The target is a STAS/SEC14 domain-containing protein from Sphingomonas.

Target sequence: MYSIVFRPELNLLDIAWTGLMTETMARAYVEEGQARFRRSGFRAGYRFRLDLSQVHVPPPASVELILAGLSDVPRAGRIAVVTTSTITRLQIRRMLPRPYVVVFDTAEGALAWLVGSPSAEIAA

Starting minibinder: SKADLVQAIADLIDRIDEDPGATPAEKVAAFKDMLNAIDSFGLTSPKAKRLRRRLLRLIAYWKARI

All structures and binding effects described here are computed, and none is measured.

The first mutant changes the binder from E to D at position 26, in helix 2, and is predicted to bind far worse than the start. E26 lies against the target's L90 and forms a salt bridge with its R93. Aspartate keeps the charge but is a methylene shorter, so reach may be the problem, though the mutant has no reliable pose to check.

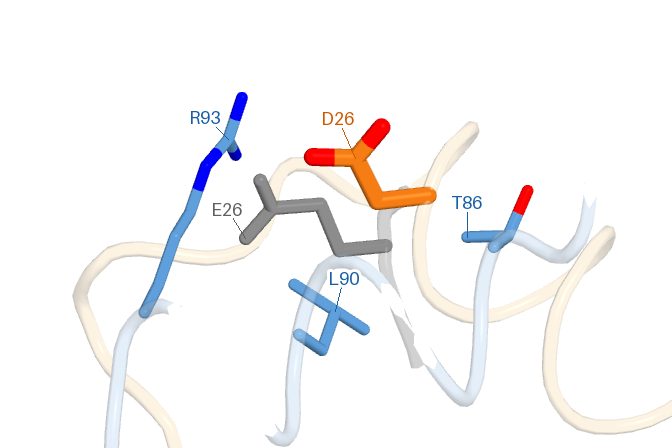
E to D at binder position 26, with the old side chain gray, the new one orange, and target residues T86, L90 and R93 blue. These views use one predicted model apiece and draw its polar contacts as dashes; the text counts only contacts that most of the models share.

With A to W at position 8, in helix 1, predicted affinity falls sharply. The small A8 sits against the target's P59, and the tryptophan version cannot be placed with confidence. An indole ring is probably too bulky for that space.

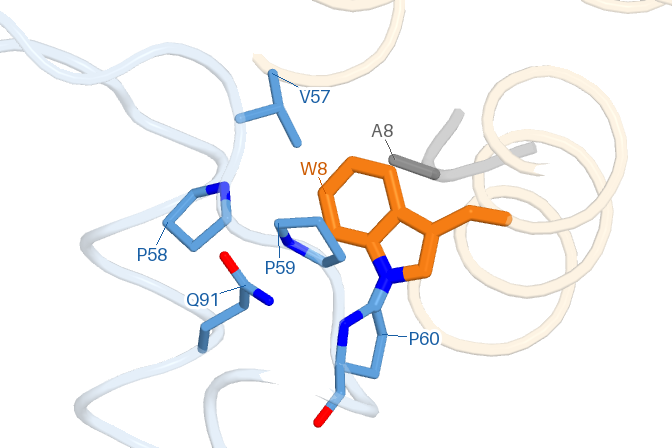
A to W at binder position 8, near target residues V57 through P60 and Q91.

Combining A to Q at position 29 with M to V at position 34 gives a mutant predicted to bind much worse. In the starting helix 2, A29 touches the target's T86 and M34 its I87. The mutant's binding mode is uncertain, and this pair alone cannot show which replacement is responsible.

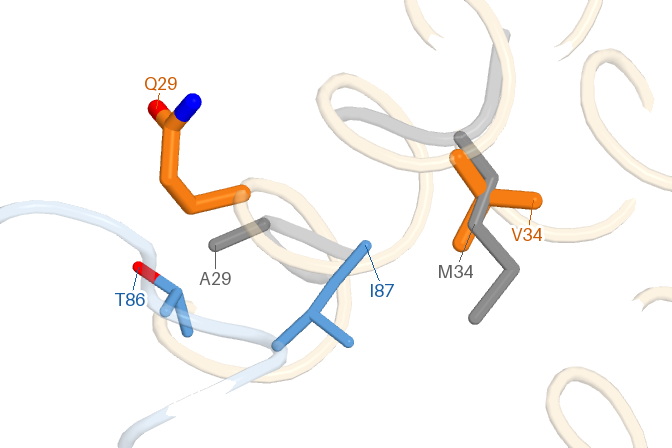
A to Q at binder position 29 and M to V at position 34, with target residues T86 and I87.

F to N at position 41, in helix 2, leaves predicted affinity about the same. The phenyl ring rests on the target's H56, while asparagine only grazes it, and the binder's L12 also loses contact with target I87. The ring therefore seems to contribute little. The start remains the running best.

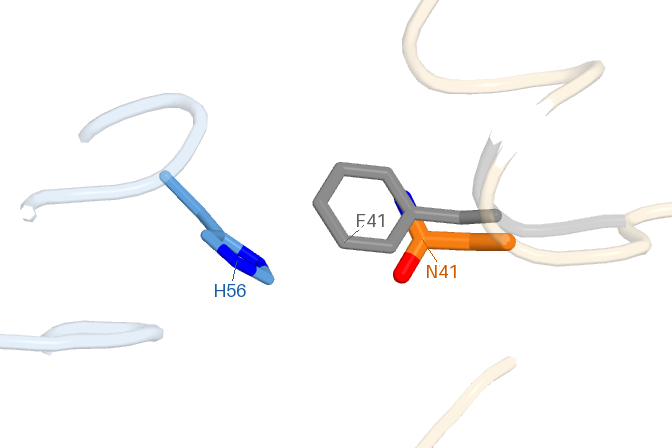
F to N at binder position 41, beside target residue H56.

After D to T at position 33, in helix 2, the design is predicted to bind far worse. Both residues touch the target's I87, but only aspartate hydrogen bonds to the backbone of target T86. Binder I9 and R15 also lose their packing against target V57 and R94, respectively. The short, branched threonine likely cannot put an acceptor where the carboxylate does.

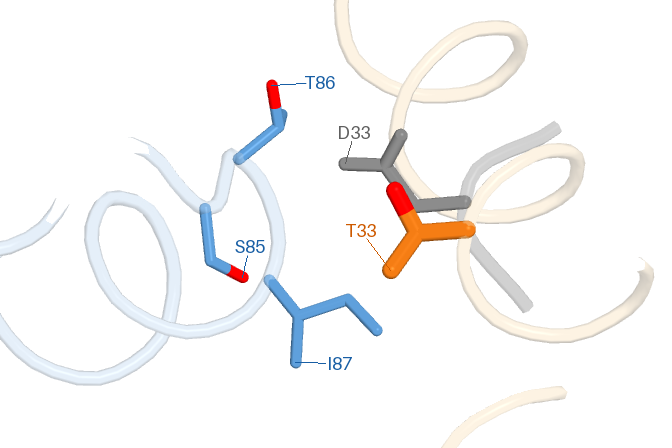
D to T at binder position 33, with target residues S85, T86 and I87.

On its own, A to Q at position 29 is predicted to bind better, and this mutant becomes the running best. Glutamine contacts the target's T86 just as alanine does, so the contacts do not explain the gain. The result does suggest that the earlier double mutant suffers from V34, alone or in combination, perhaps because valine lacks methionine's reach toward target I87.

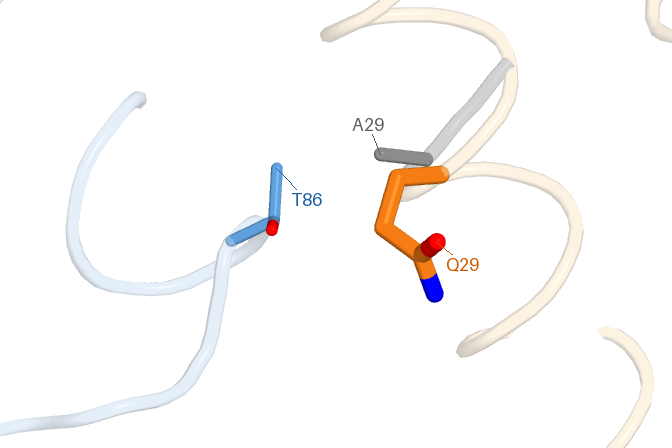
A to Q at binder position 29, beside target residue T86.

A to V at position 22, in the loop between helices 1 and 2, makes predicted affinity fall steeply. Either side chain meets the target's L90, but with valine the binder's L12 comes away from target I87. The extra bulk may nudge the binder out of position.

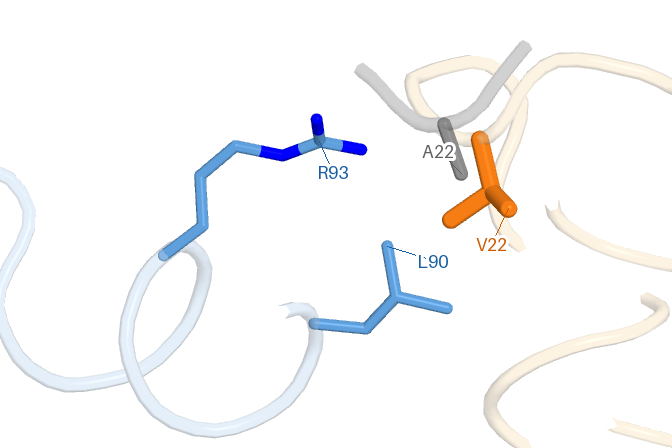
A to V at binder position 22, near target residues L90 and R93.

E to D at position 26, now made alongside Q29, is predicted to bind worse than the running best. D26 still touches the target's L90, but its salt bridge goes to target R89 instead of R93. The binder's D19 picks up R93, while its I9 loses target V57. The shorter acid appears to force a less favorable arrangement, consistent with glutamate being preferred in both backgrounds.

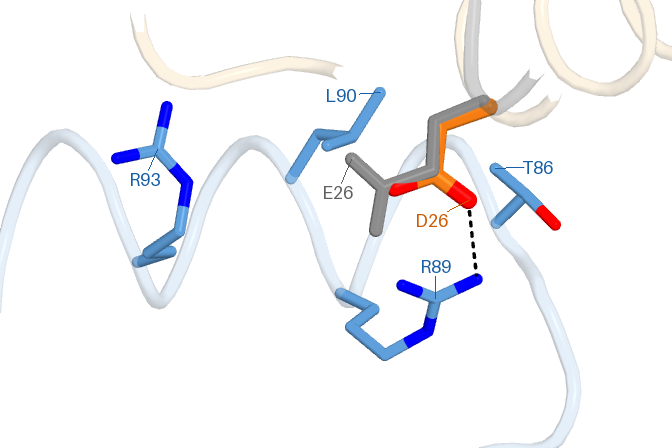
E to D at binder position 26, with target residues T86, R89, L90 and R93.

The next mutant pairs L to F at position 12 with A to S at position 30, and predicted affinity falls a long way. L12, in helix 1, nestles among the target's V57, P58, P60 and I87. A30, in helix 2, just brushes target T86, I87 and L90. No dependable pose emerges for the mutant. The ring could crowd its neighbors, or the hydroxyl could sit poorly in largely nonpolar surroundings, and the two effects cannot be separated.

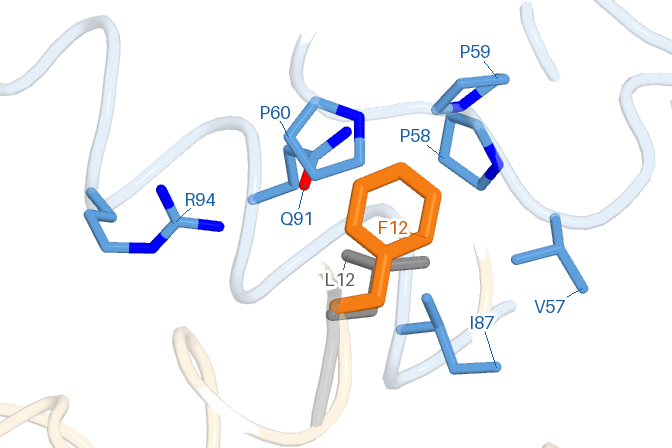
L to F at binder position 12, laid onto the earlier design's pose, among target residues V57 through P60, I87, Q91 and R94.

Predicted affinity falls with D to N at position 11, in helix 1. Aspartate lies against the target's P60, whereas asparagine hardly reaches it, and the binder's I9 and L12 both lose target V57. This looks like a loosening of helix 1, although the contacts do not show why removing the charge would cause it.

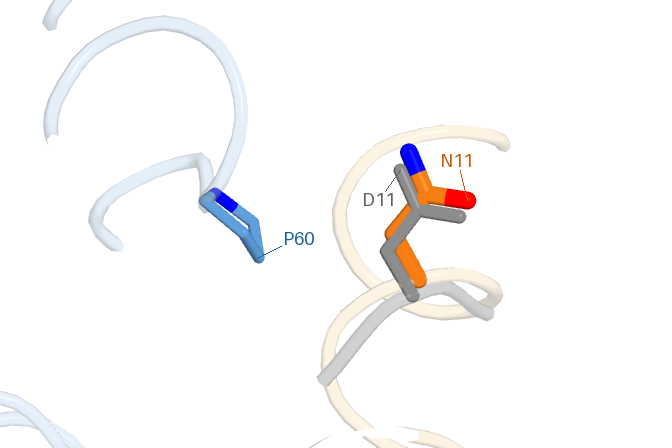
D to N at binder position 11, beside target residue P60.

A mutant with I to R at position 9 and I to V at position 16 is predicted to bind far worse. These helix 1 isoleucines contact the target's V57 and L90, respectively, and the mutant cannot be positioned reliably. Putting a charge against a hydrophobic residue and trimming a packing side chain are both plausible costs, but neither is tested alone.

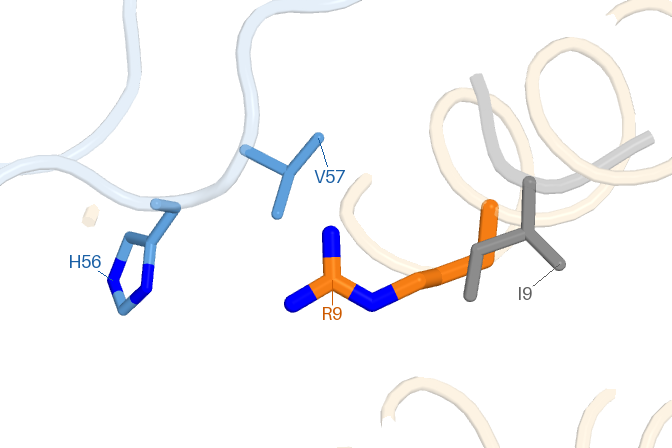
I to R at binder position 9, near target residues H56 and V57.

With R to P at position 15, in helix 1, predicted affinity rises. R15 touches the target's P60 and forms a salt bridge with its E64, but also presses against the like-charged target R94. Proline makes only glancing contact with R94, which now forms a salt bridge with the binder's D19. Binder A30 also gains packing against target T86, and binder D33 recovers its hydrogen bond to the T86 backbone. Relief of charge repulsion probably outweighs both the lost contacts and proline's usual cost in a helix. P15 joins Q29 in the running best.

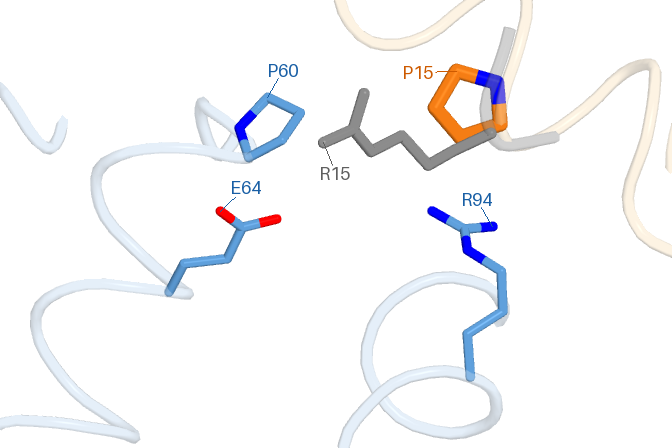
R to P at binder position 15, with target residues P60, E64 and R94.

D to E at position 19, in the binder's loop, brings a large fall in predicted affinity. Glutamate still touches the target's R94 but loses the salt bridge, and a contact gained between binder L5 and target V57 does not compensate. The extra methylene seems to carry the carboxylate out of pairing position.

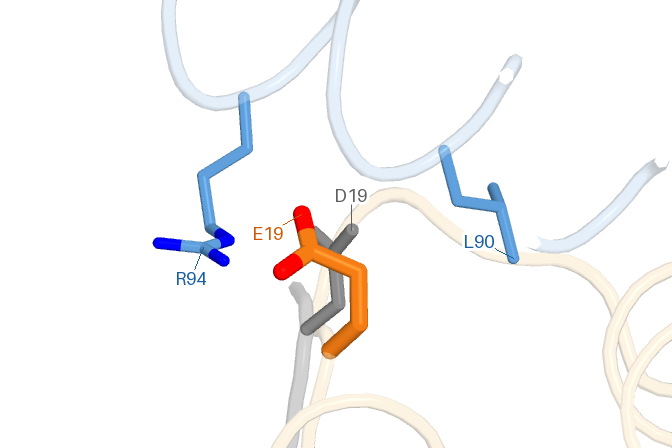
D to E at binder position 19, near target residues L90 and R94.

The mutant with I to P at position 16 is predicted to bind much worse. In the running best, I16 only skims the target's I87, L90 and R94, so lost packing is a thin explanation. A second proline directly after P15 may distort the end of helix 1, but there is no trustworthy pose to confirm this.

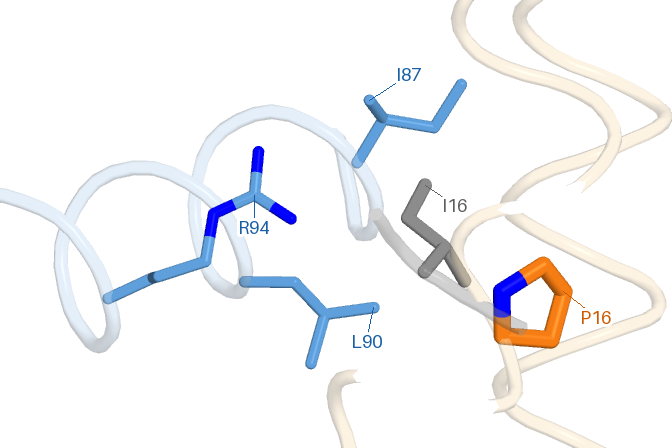
I to P at binder position 16, with target residues I87, L90 and R94.

Predicted affinity is essentially unchanged by F to L at position 41, and the running best keeps phenylalanine. Leucine rests on the target's H56 as the ring does. Together with the asparagine result, this points to a tolerant position.

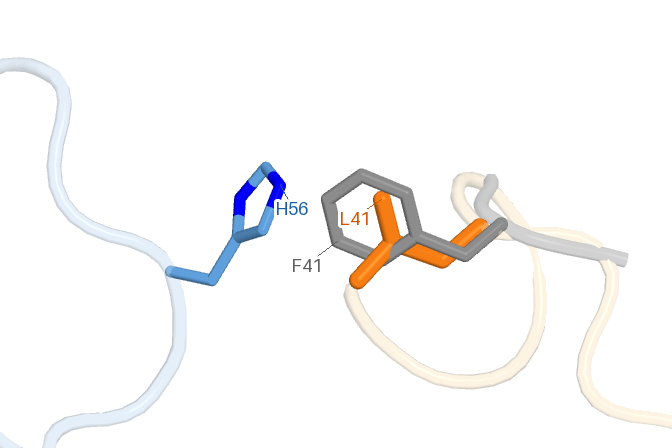
F to L at binder position 41, beside target residue H56.

L to N at position 12 together with D to E at position 33 is predicted to bind better, and both replacements are kept. In the running best, L12 touches the target's P58 and P60. N12 contacts target V57 and P60 and hydrogen bonds to the P58 backbone, which leucine's side chain cannot do. E33 retains aspartate's bond to the target's T86 backbone and its contact with I87. It adds hydrogen bonds to target S85, T86 and the I87 backbone, and packs against S85 and T86. Elsewhere, binder L5 settles on target V57, and binder I16 on target I87 and L90. Both new side chains plausibly help by satisfying polar groups on the target, but neither can take the credit alone.

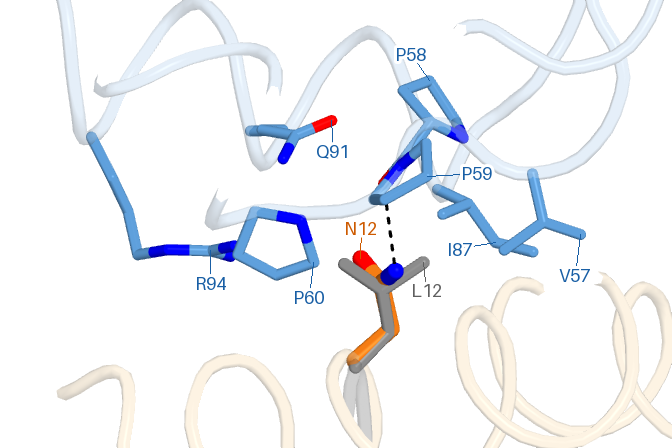
L to N at binder position 12, among target residues V57 through P60, I87, Q91 and R94.

The best design overall differs from the start by N12, P15, Q29 and E33, and is predicted to bind far better, with a confidently modelled interface.

Final sequence: SKADLVQAIADNIDPIDEDPGATPAEKVQAFKEMLNAIDSFGLTSPKAKRLRRRLLRLIAYWKARI

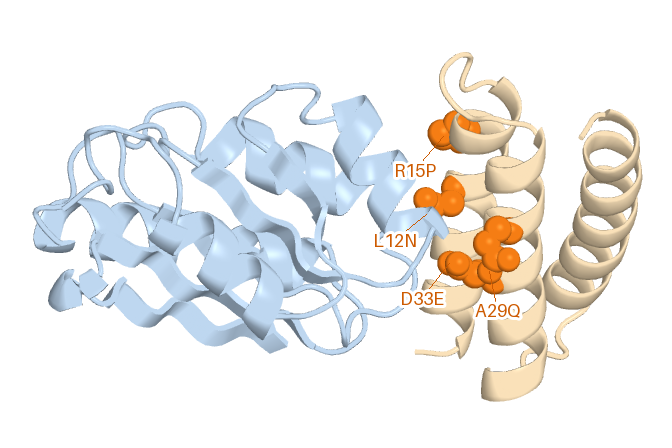
The whole final complex, with the target pale blue, the binder pale orange, and the side chains that differ from the start as orange spheres.

The predictions favor a binder that covers the target's nonpolar surface while supplying well-placed polar partners. In the final model, binder L5, A8, I9 and D11 line the target's loop from V57 to P60, with N12 bonding to its backbone. Binder I16, A22, A30 and M34 cover target I87 and L90, and glutamine is preferred to alanine at position 29, against target T86.

The binder's acids appear to need particular lengths. The predictions favor aspartate at 19 for target R94, glutamate at 26 for target R89 and R93, and a carboxylate at 33 for target S85 through I87, with E33 doing best in company with N12. Binder position 41 accepts each side chain tried.

On the binder, the predictions argue against extra bulk at 8 or 22, neutralizing D11, arginine at 15 beside the target's R94, and proline at 16 following P15. Shortening M34 also looks costly, though that evidence comes from a double mutant.